Designing a minibinder against the HTH luxR-type domain-containing protein from Enterobacteriaceae

The target is the HTH luxR-type domain-containing protein from Enterobacteriaceae, possibly a single domain of it, and the binder is a minibinder of 71 residues.

Target sequence: MTKAYNLNVLRNLFPELTKMQIEVSALYSLGCTYEVIADIHHISPNTVRSHLRESTKALNVDGHESLRAVFLLRTHIHILEKVTK

Starting binder sequence: SKEIEEEMKQFFKKLKKLNKEEIKEYIKEIVKYFADALGLDEEELIKITGKSGLFSNRKDLIKFIKKYLKQ

Computed backbone of the complex, before any changes:
């Protein structure tokens, strides 16, 4: 199994979240279904749902769609600044 | 929510200023960044996110992000 060495950048962008929360939230924000995420991480869809719920609490947002918005915005702003500097 | 809307506005303003080659480079960086962070091949990442639009072009990227912010 290949693990990206750049995960630390995401951990720096989301100090509120655990590693698993970041990975689940990233896949969710990119449009993956609960079942796809569950298969990738070898967990249940209920466990995926719990990770997302805890992520919303950690980021102090309401609901999974606000989670998606914050996640995409932080990551895309960071990447855009990297490319345009 | 006001802060998110303002950040999105600034993001889209910057994104719209990119020329054609800069947009291609930005999309490449998005794919690489998430694939590296998630431990996936770039082709697999594109496949599992399906036709999200994040990896296609500026129009589809904006459409995808707006979809989830508007909700």
């Amino acid at each position: 199994m290949t693990k990206a060495y750049n995960l630390n950048v995401l951990r720096n962008l989301f100090p509120e979240l655990t590693k698993m929360q970041i990975e689940v939230s990233a896949l969710y924000s990119l449009g993956c279904t609960y079942e796809v995420i569950a298969d990738i991480h070898h967990i249940s869809p209920n466990t995926v749902r719990s990770h997302l719920r805890e992520s919303t609490k950690a980021l102090n947002v309401d609901g999974h769609e606000s989670l998606r918005a914050v996640f995409l915005l932080r990551t895309h702003i960071h990447i855009l600044e990297k490319v345009t500097k | 929510s006001k802060e998110i809307e303002e950040e999105m506005k600034q993001f889209f303003k910057k994104l719209k200023k990119l020329n054609k080659e800069e947009i291609k480079e930005y999309i490449k960086e998005i794919v690489k960044y998430f694939a590296d962070a998630l431990g996936l091949d770039e082709e697999e990442l594109i496949k599992i996110t399906g036709k999200s639009g994040l990896f296609s072009n500026r129009k589809d990227l904006i459409k995808f992000i707006k979809k989830y912010l508007k909700q």

Everything reported here, the structures as well as the effects on binding, was computed by predicting each complex and judging its interface; none of it was measured.

The starting binder served as the first reference, meaning the best design so far, against which each new one was compared. The first design carried one substitution, Gln71→Tyr, in the loop at the very end of the binder. Gln71 had no lasting contact with the target. Predicted binding affinity following Gln71→Tyr turned out unchanged, so the reference stayed as it was. Tyr71 found no lasting contact either. Elsewhere, the binder's Tyr33 now also rested against the target's Thr75. An aromatic ring probably adds little where it has no target surface to cover.

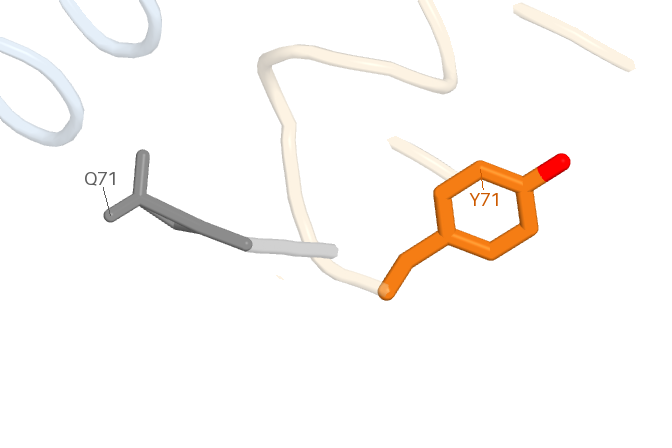
Close-up of Gln71→Tyr, old side chain gray and new one orange, with the old binder laid onto the new pose; target residues are blue in these views, but none is close enough to be drawn here. Only one of the repeated predictions is pictured each time, with dashes for its possible hydrogen bonds; the discussion ignores those that don't recur across predictions.

The next design combined Glu7→Ile in helix 1 with Leu38→Ile in helix 2. Glu7 had lain against the target's Leu73, while Leu38 sat among the target's Glu23, Ala26 and Leu27. Here the two substitutions were examined together, and predicted binding to the target was diminished by them. The reference was kept. The predicted complex was too uncertain to read new contacts from. Isoleucine is as greasy as leucine but branches differently, so a poorer fit at position 38 is one possible reason, though the pair cannot show which substitution did the harm.

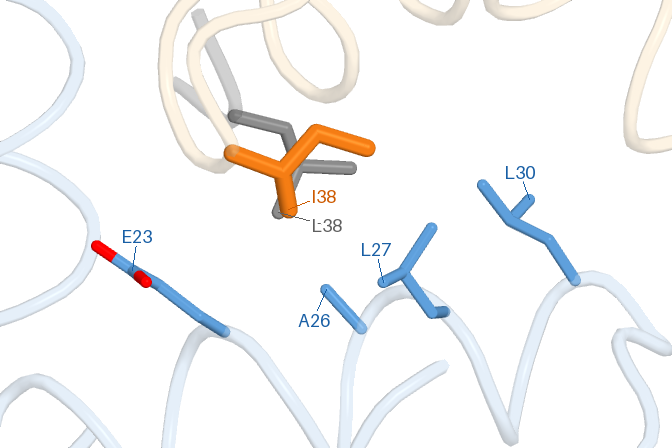
Close-up of Leu38→Ile, with the target's Glu23, Ala26, Leu27 and Leu30.

Then came Glu25→Gln in helix 2 together with Leu45→Lys in helix 3. Glu25 had touched the target's Val83, and Leu45 had only grazed the target's Leu30. With both swapped in, the binder ended up a much weaker binder by prediction, and the reference did not change. Again the modelled complex was not dependable enough to list contacts. Lysine's charge near a greasy leucine is a plausible culprit, since the other substitution merely replaced one polar side chain with another, but the two were never separated.

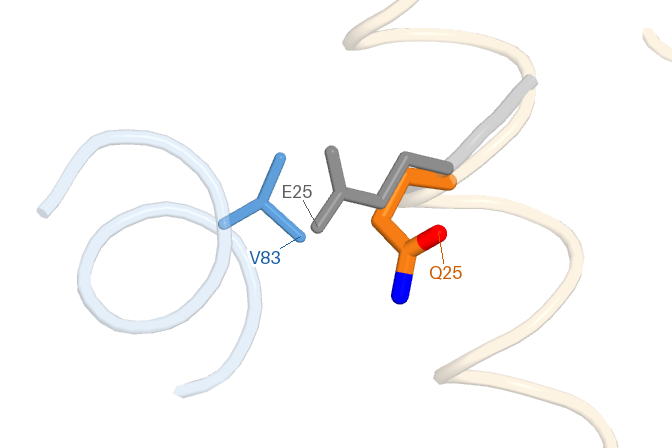
Close-up of Glu25→Gln, with the target's Val83.

Ser52→His followed, alone, at helix 3. Ser52 had made only a marginal contact with the target's Leu30. Under Ser52→His, predicted affinity for the target held steady, and the reference remained in place. His52 touched Leu30 and Gly31 just as lightly, while the binder's Leu54 gave up its own contact with Leu30. The larger side chain gained no firm hold, which probably explains why so little changed.

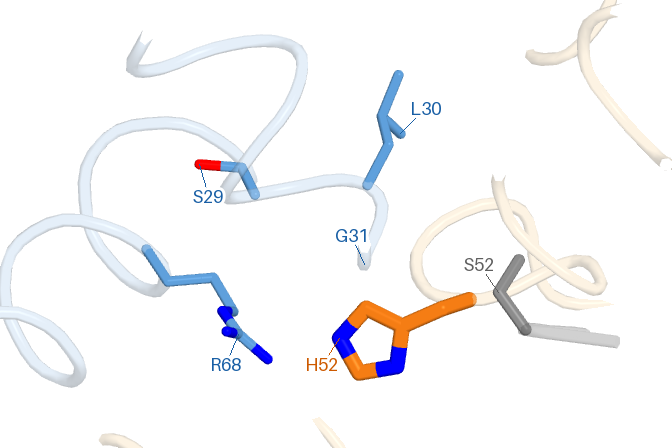
Close-up of Ser52→His, with the target's Ser29, Leu30, Gly31 and Arg68.

The next substitution, Ala37→Lys, was also made alone, in the middle of helix 2. Ala37 is small, and it had sat against the target's Leu10. The expected effect on affinity of Ala37→Lys was strongly detrimental, so the reference was retained. No trustworthy pose came out of the prediction, and the fate of the contact with Leu10 is therefore unknown. The likely reason is that a long, charged side chain suits neither the greasy neighbor nor the limited space that alanine had filled.

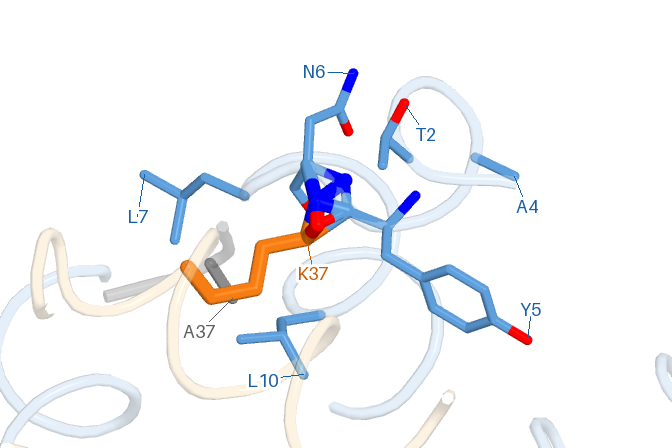
Close-up of Ala37→Lys, with the target's Thr2, Ala4, Tyr5, Asn6, Leu7 and Leu10.

Three substitutions came together in the following design: Glu29→Arg and Leu38→Met in helix 2, and Leu69→Lys in the loop near the end. Glu29 had touched the target's Val83, Leu38 had covered Glu23, Ala26 and Leu27, and Leu69 had rested on the target's Ala69. Predicted binding affinity following these three turned out lower, and the reference stood. The model of the complex was too unsure to show what the new residues did. Two of the three brought in positive charge, which may have hurt, but the blame cannot be divided.

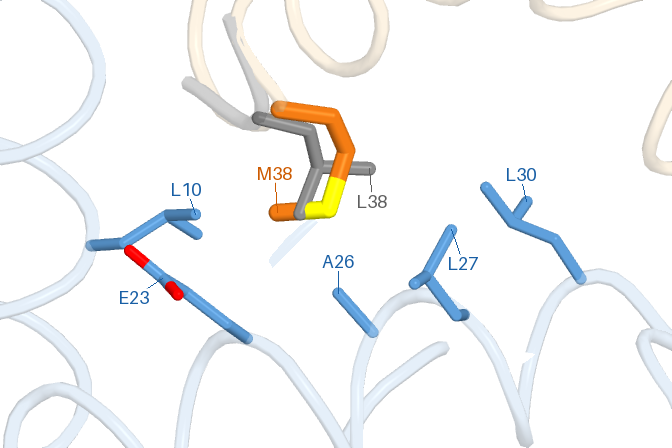
Close-up of Leu38→Met, with the target's Leu10, Glu23, Ala26, Leu27 and Leu30.

Next, Phe11→Leu in helix 1 was paired with Tyr68→Val in helix 4. Phe11 had spread over the target's Leu73, His76, Ile77 and Leu80, and Tyr68 had lain against the target's Arg68. Here the pair was examined, and predicted binding to the target was unaffected by it. The reference was not replaced. Leu11 kept Leu73 and His76 but lost the other two, while Val68 kept Arg68 and added the target's Leu72. Both new side chains are smaller yet still greasy, which may be why the loss on one side was offset on the other.

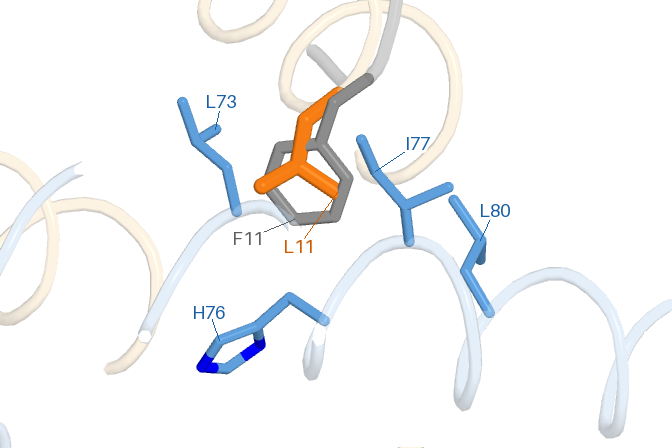
Close-up of Phe11→Leu, with the target's Leu73, His76, Ile77 and Leu80.

The design after that joined Glu3→Gln, near the start of helix 1, to Tyr26→Phe in helix 2. Glu3 had no steady target contact. Tyr26 hydrogen-bonded to the target's His76 and lay against Ile79, Leu80 and Val83. With both swapped in, the binder ended up a stronger binder by prediction, and this design became the new reference. Gln3 still touched nothing. Phe26 lost the hydrogen bond but now rested on His76 itself, along with the same three greasy residues. Ala37 gained a contact with the target's Asn6 and Leu54 one with Leu72, while Glu25 lost Val83. Removing a polar hydroxyl from a mostly greasy site probably helped, although Glu3→Gln was never tested apart.

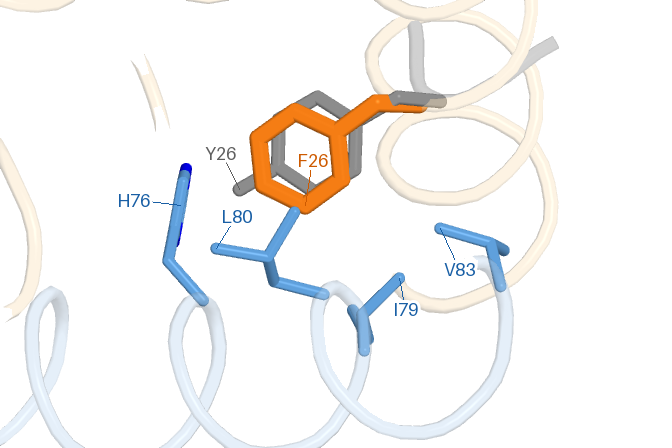
Close-up of Tyr26→Phe, with the target's His76, Ile79, Leu80 and Val83.

On that new reference, three substitutions were made: Asp36→Ser in helix 2, Leu61→Ala in helix 4 and Leu69→Phe in the end loop. Asp36 had both touched and hydrogen-bonded to the target's Asn6, Leu61 had covered His76, and Leu69 had covered Ala69. Under this trio, predicted affinity for the target went down, and the reference was kept. Ser36 held Asn6 only through its backbone, and Ala61 lost its steady contact. Phe69 moved onto Leu72 and Leu73. The binder's Phe64 lost Leu72, and its Tyr68 lost a hydrogen bond to Arg68. Trimming two side chains that had touched the target is the likely cost, but their shares are unknown.

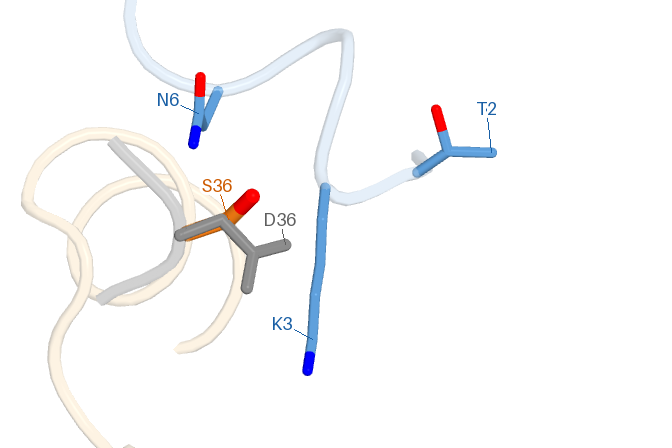
Close-up of Asp36→Ser, with the target's Thr2, Lys3 and Asn6.

Tyr33→Asn and Leu38→Tyr, both in helix 2, came next. Tyr33 had covered the target's Val9, Leu10, His78 and Ile79; Leu38 held its place against Glu23, Ala26 and Leu27. The expected effect of the pair on affinity was detrimental, and the reference stayed. The binder shifted on the target. Asn33 kept Ile79 and hydrogen-bonded to Lys82, while Tyr38 reached Leu10, Ala26, Leu30 and Thr75 and hydrogen-bonded to Ser29. Glu7 even gained a salt bridge with Arg74, but Met8 lost Leu73, and Phe34 lost Ala26 and Phe71. The new polar contacts apparently did not repay the greasy ones lost.

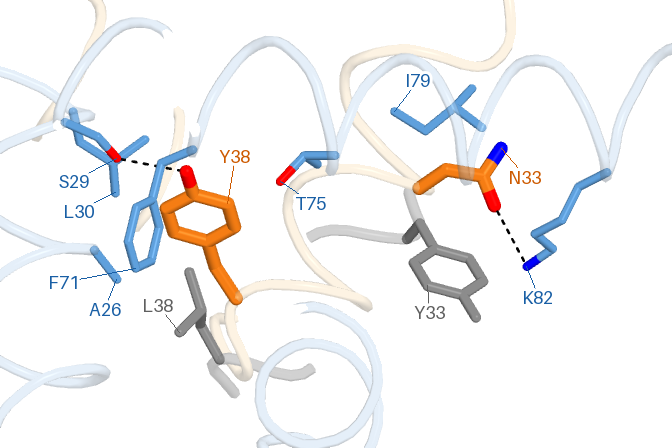
Close-up of Leu38→Tyr and Tyr33→Asn, with the old binder laid onto the new pose and the target's Ala26, Ser29, Leu30, Phe71, Thr75, Ile79 and Lys82.

Leu38→Val was then made alone, at the same spot facing Glu23, Ala26 and Leu27. Predicted binding affinity following Leu38→Val turned out lower, leaving the reference unchanged. Val38 kept Glu23 and Leu27 but lost Ala26. Nearby, Glu29 gained a salt bridge with the target's Lys82, and Tyr33 a hydrogen bond to it, yet Ile4, Phe11 and Ala37 each gave up a contact. The shorter side chain probably left part of the greasy surface less well covered.

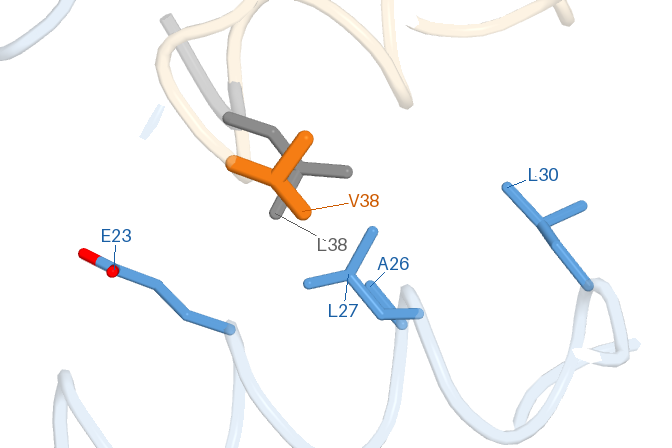
Close-up of Leu38→Val, with the target's Glu23, Ala26, Leu27 and Leu30.

Another trio followed: Asp36→His in helix 2, Ile48→Thr in helix 3 and Phe64→Met in helix 4. Asp36 had engaged Asn6, Ile48 had rested on the target's Cys32, and Phe64 on Leu72. Here all three were examined, and predicted binding was greatly diminished by them, so the reference held. His36 kept both the hydrogen bond and the contact with Asn6. Thr48, however, only brushed Cys32, Val36 and Ile40, and Met64 had no steady target contact. The lost greasy contacts in helices 3 and 4 look the likelier cause, though the three were not separated.

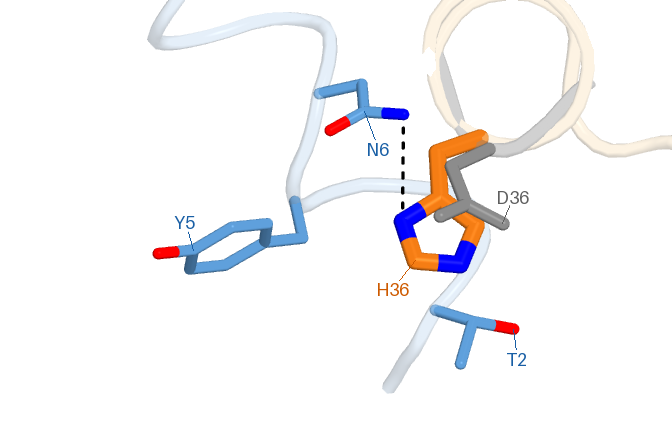
Close-up of Asp36→His, with the target's Thr2, Tyr5 and Asn6.

Position 33 was revisited with Tyr33→Lys, alone. Tyr33 still lay over Val9, Leu10, His78 and Ile79. With Tyr33→Lys swapped in, the binder ended up a far weaker binder by prediction, and the reference remained. Lys33 touched only Ile79. Some contacts appeared elsewhere, such as Glu25 with Val83 and Leu45 with Leu30, but Tyr68 lost its hold on Arg68. A charged side chain is a poor match for Val9 and Leu10, which likely accounts for much of the drop.

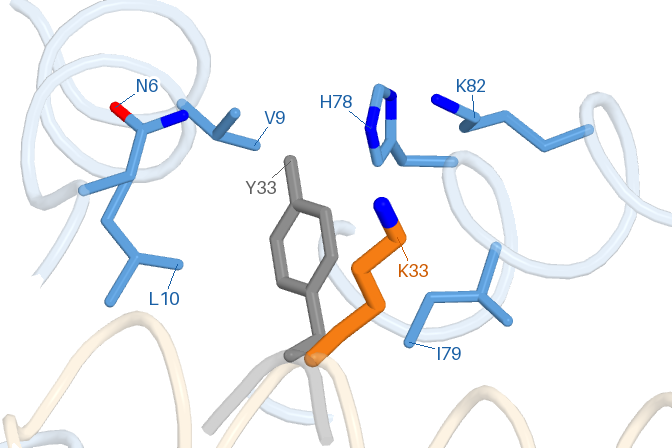
Close-up of Tyr33→Lys, with the target's Asn6, Val9, Leu10, His78, Ile79 and Lys82.

The next pair was Phe34→Glu and Ala37→Tyr in helix 2. Phe34 had filled a greasy patch formed by the target's Ala26, Leu30, Phe71 and Thr75, while Ala37 touched Asn6 and Leu10. Under the pair, predicted affinity for the target went down sharply, and the reference was kept. Glu34 retained only Leu30. Tyr37 gained Ala26, Leu27 and Leu30 and hydrogen-bonded to the backbone of Glu23, so it was hardly short of contacts. Placing a negative charge in the greasy patch is the more obvious fault, but Tyr37 cannot be cleared.

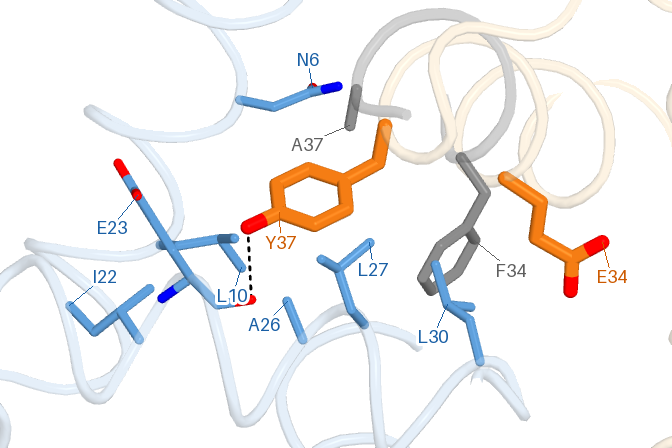
Close-up of Ala37→Tyr and Phe34→Glu, with the old binder laid onto the new pose and the target's Asn6, Leu10, Ile22, Glu23, Ala26, Leu27 and Leu30.

Leu45→Arg in helix 3 was combined with Leu69→Thr in the end loop. Leu45 had lightly touched Leu30, and Leu69 had rested on Ala69. The expected effect of this pair on affinity was strongly detrimental, and the reference did not move. Neither new residue kept a steady contact, and the binder shifted on the target. Ile4, Phe11 and Ile30 each lost a contact, while Leu54 gained one with Arg68. Both substitutions replaced a greasy side chain with a polar one, a likely cause that the pair cannot apportion.

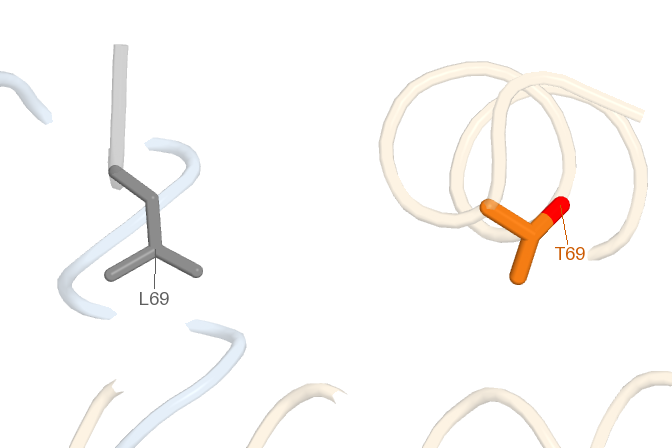
Close-up of Leu69→Thr, with the old binder laid onto the new pose; no target residue is close enough to be drawn.

Three substitutions then came together: Glu7→Asp in helix 1, and Glu25→Ile and Tyr33→Leu in helix 2. Glu7 now only grazed the target's Ile77, Glu25 had no steady contact, and Tyr33 covered Val9, Leu10, His78 and Ile79. Predicted binding affinity following the trio turned out higher, and this design became the new reference. Asp7 stayed marginal, Ile25 settled on Val83, and Leu33 kept Val9, Leu10 and Ile79, exchanging His78 for Thr75. Glu29 formed a salt bridge with Lys82. Greasy side chains facing greasy target residues probably helped, with the credit shared among the three.

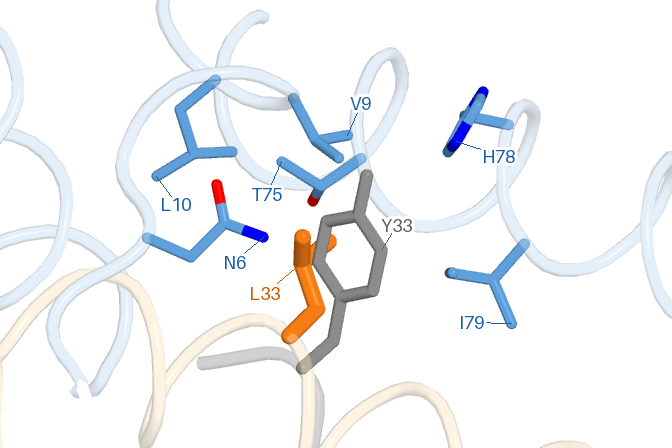
Close-up of Tyr33→Leu, with the target's Asn6, Val9, Leu10, Thr75, His78 and Ile79.

Finally, Leu54→Ile was made alone, in the loop between helices 3 and 4. Leu54 had touched the target's Leu30 and His76. Here Leu54→Ile was examined, and predicted binding to the target was enhanced by it, so this design became the reference. Ile54 kept Leu30 but not His76, and Ile48 and Ile65 each lost a contact as well. The contacts do not explain the gain; the two side chains are equally greasy and differ only in shape.

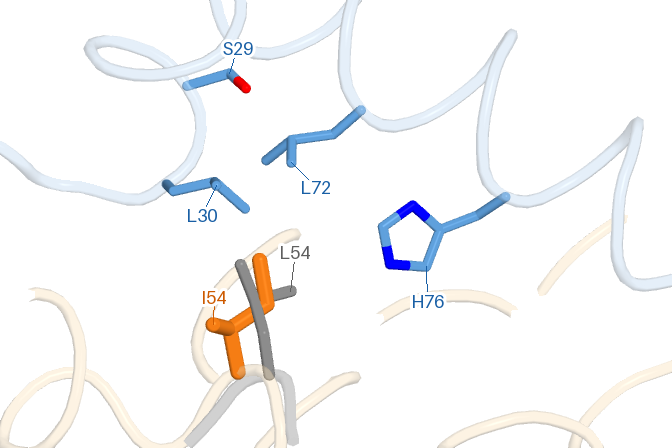
Close-up of Leu54→Ile, with the target's Ser29, Leu30, Leu72 and His76.

That last design was the best overall, predicted to bind far better than the starting binder, with a confidently modelled interface. It carries Glu3→Gln, Glu7→Asp, Glu25→Ile, Tyr26→Phe, Tyr33→Leu and Leu54→Ile.

Final binder sequence: SKQIEEDMKQFFKKLKKLNKEEIKIFIKEIVKLFADALGLDEEELIKITGKSGIFSNRKDLIKFIKKYLKQ

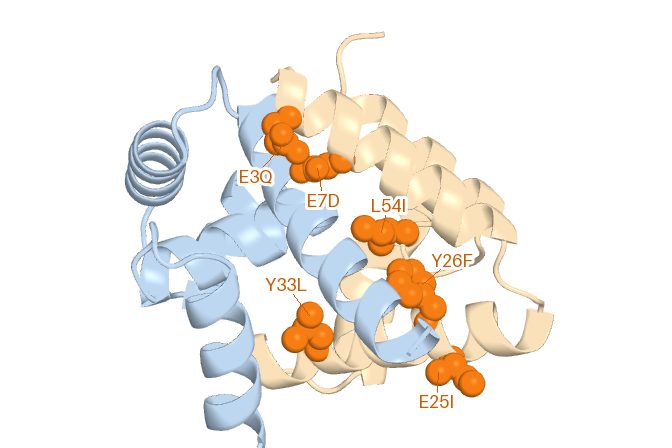
The whole final complex, target pale blue and binder pale orange, with the side chains that differ from the start shown as orange spheres.

What, then, does this target want from a binder? The predictions favor a greasy helix 2. Position 38 is best left as leucine: valine alone weakened predicted binding, and isoleucine, methionine and tyrosine each appeared in designs that lost ground. Position 33 calls for a side chain that covers Val9, Leu10 and Ile79; tyrosine served, leucine came with a gain, and lysine alone was very costly. Position 37 favors small alanine and does not tolerate lysine. Phenylalanine at 26 and isoleucine at 25 both arrived with gains, though in company. Phenylalanine at 34 seems worth keeping, since glutamate there was part of a large loss.

Beyond helix 2, isoleucine at 54 is favored on its own evidence. Positive charge at 45 is best avoided, as lysine and arginine each featured in a large loss, though never alone. Greasy residues at 48, 61 and 64 look worth preserving on similar, shared evidence. Leucine at 69 remains the cautious choice, because every replacement sat in a losing group. Positions 52 and 71 appear indifferent to the changes tried, and the pair at 11 and 68 tolerated smaller greasy side chains. Polar contacts at the edge, such as Glu29 with Lys82, may help, but in these predictions they did not make up for lost greasy cover.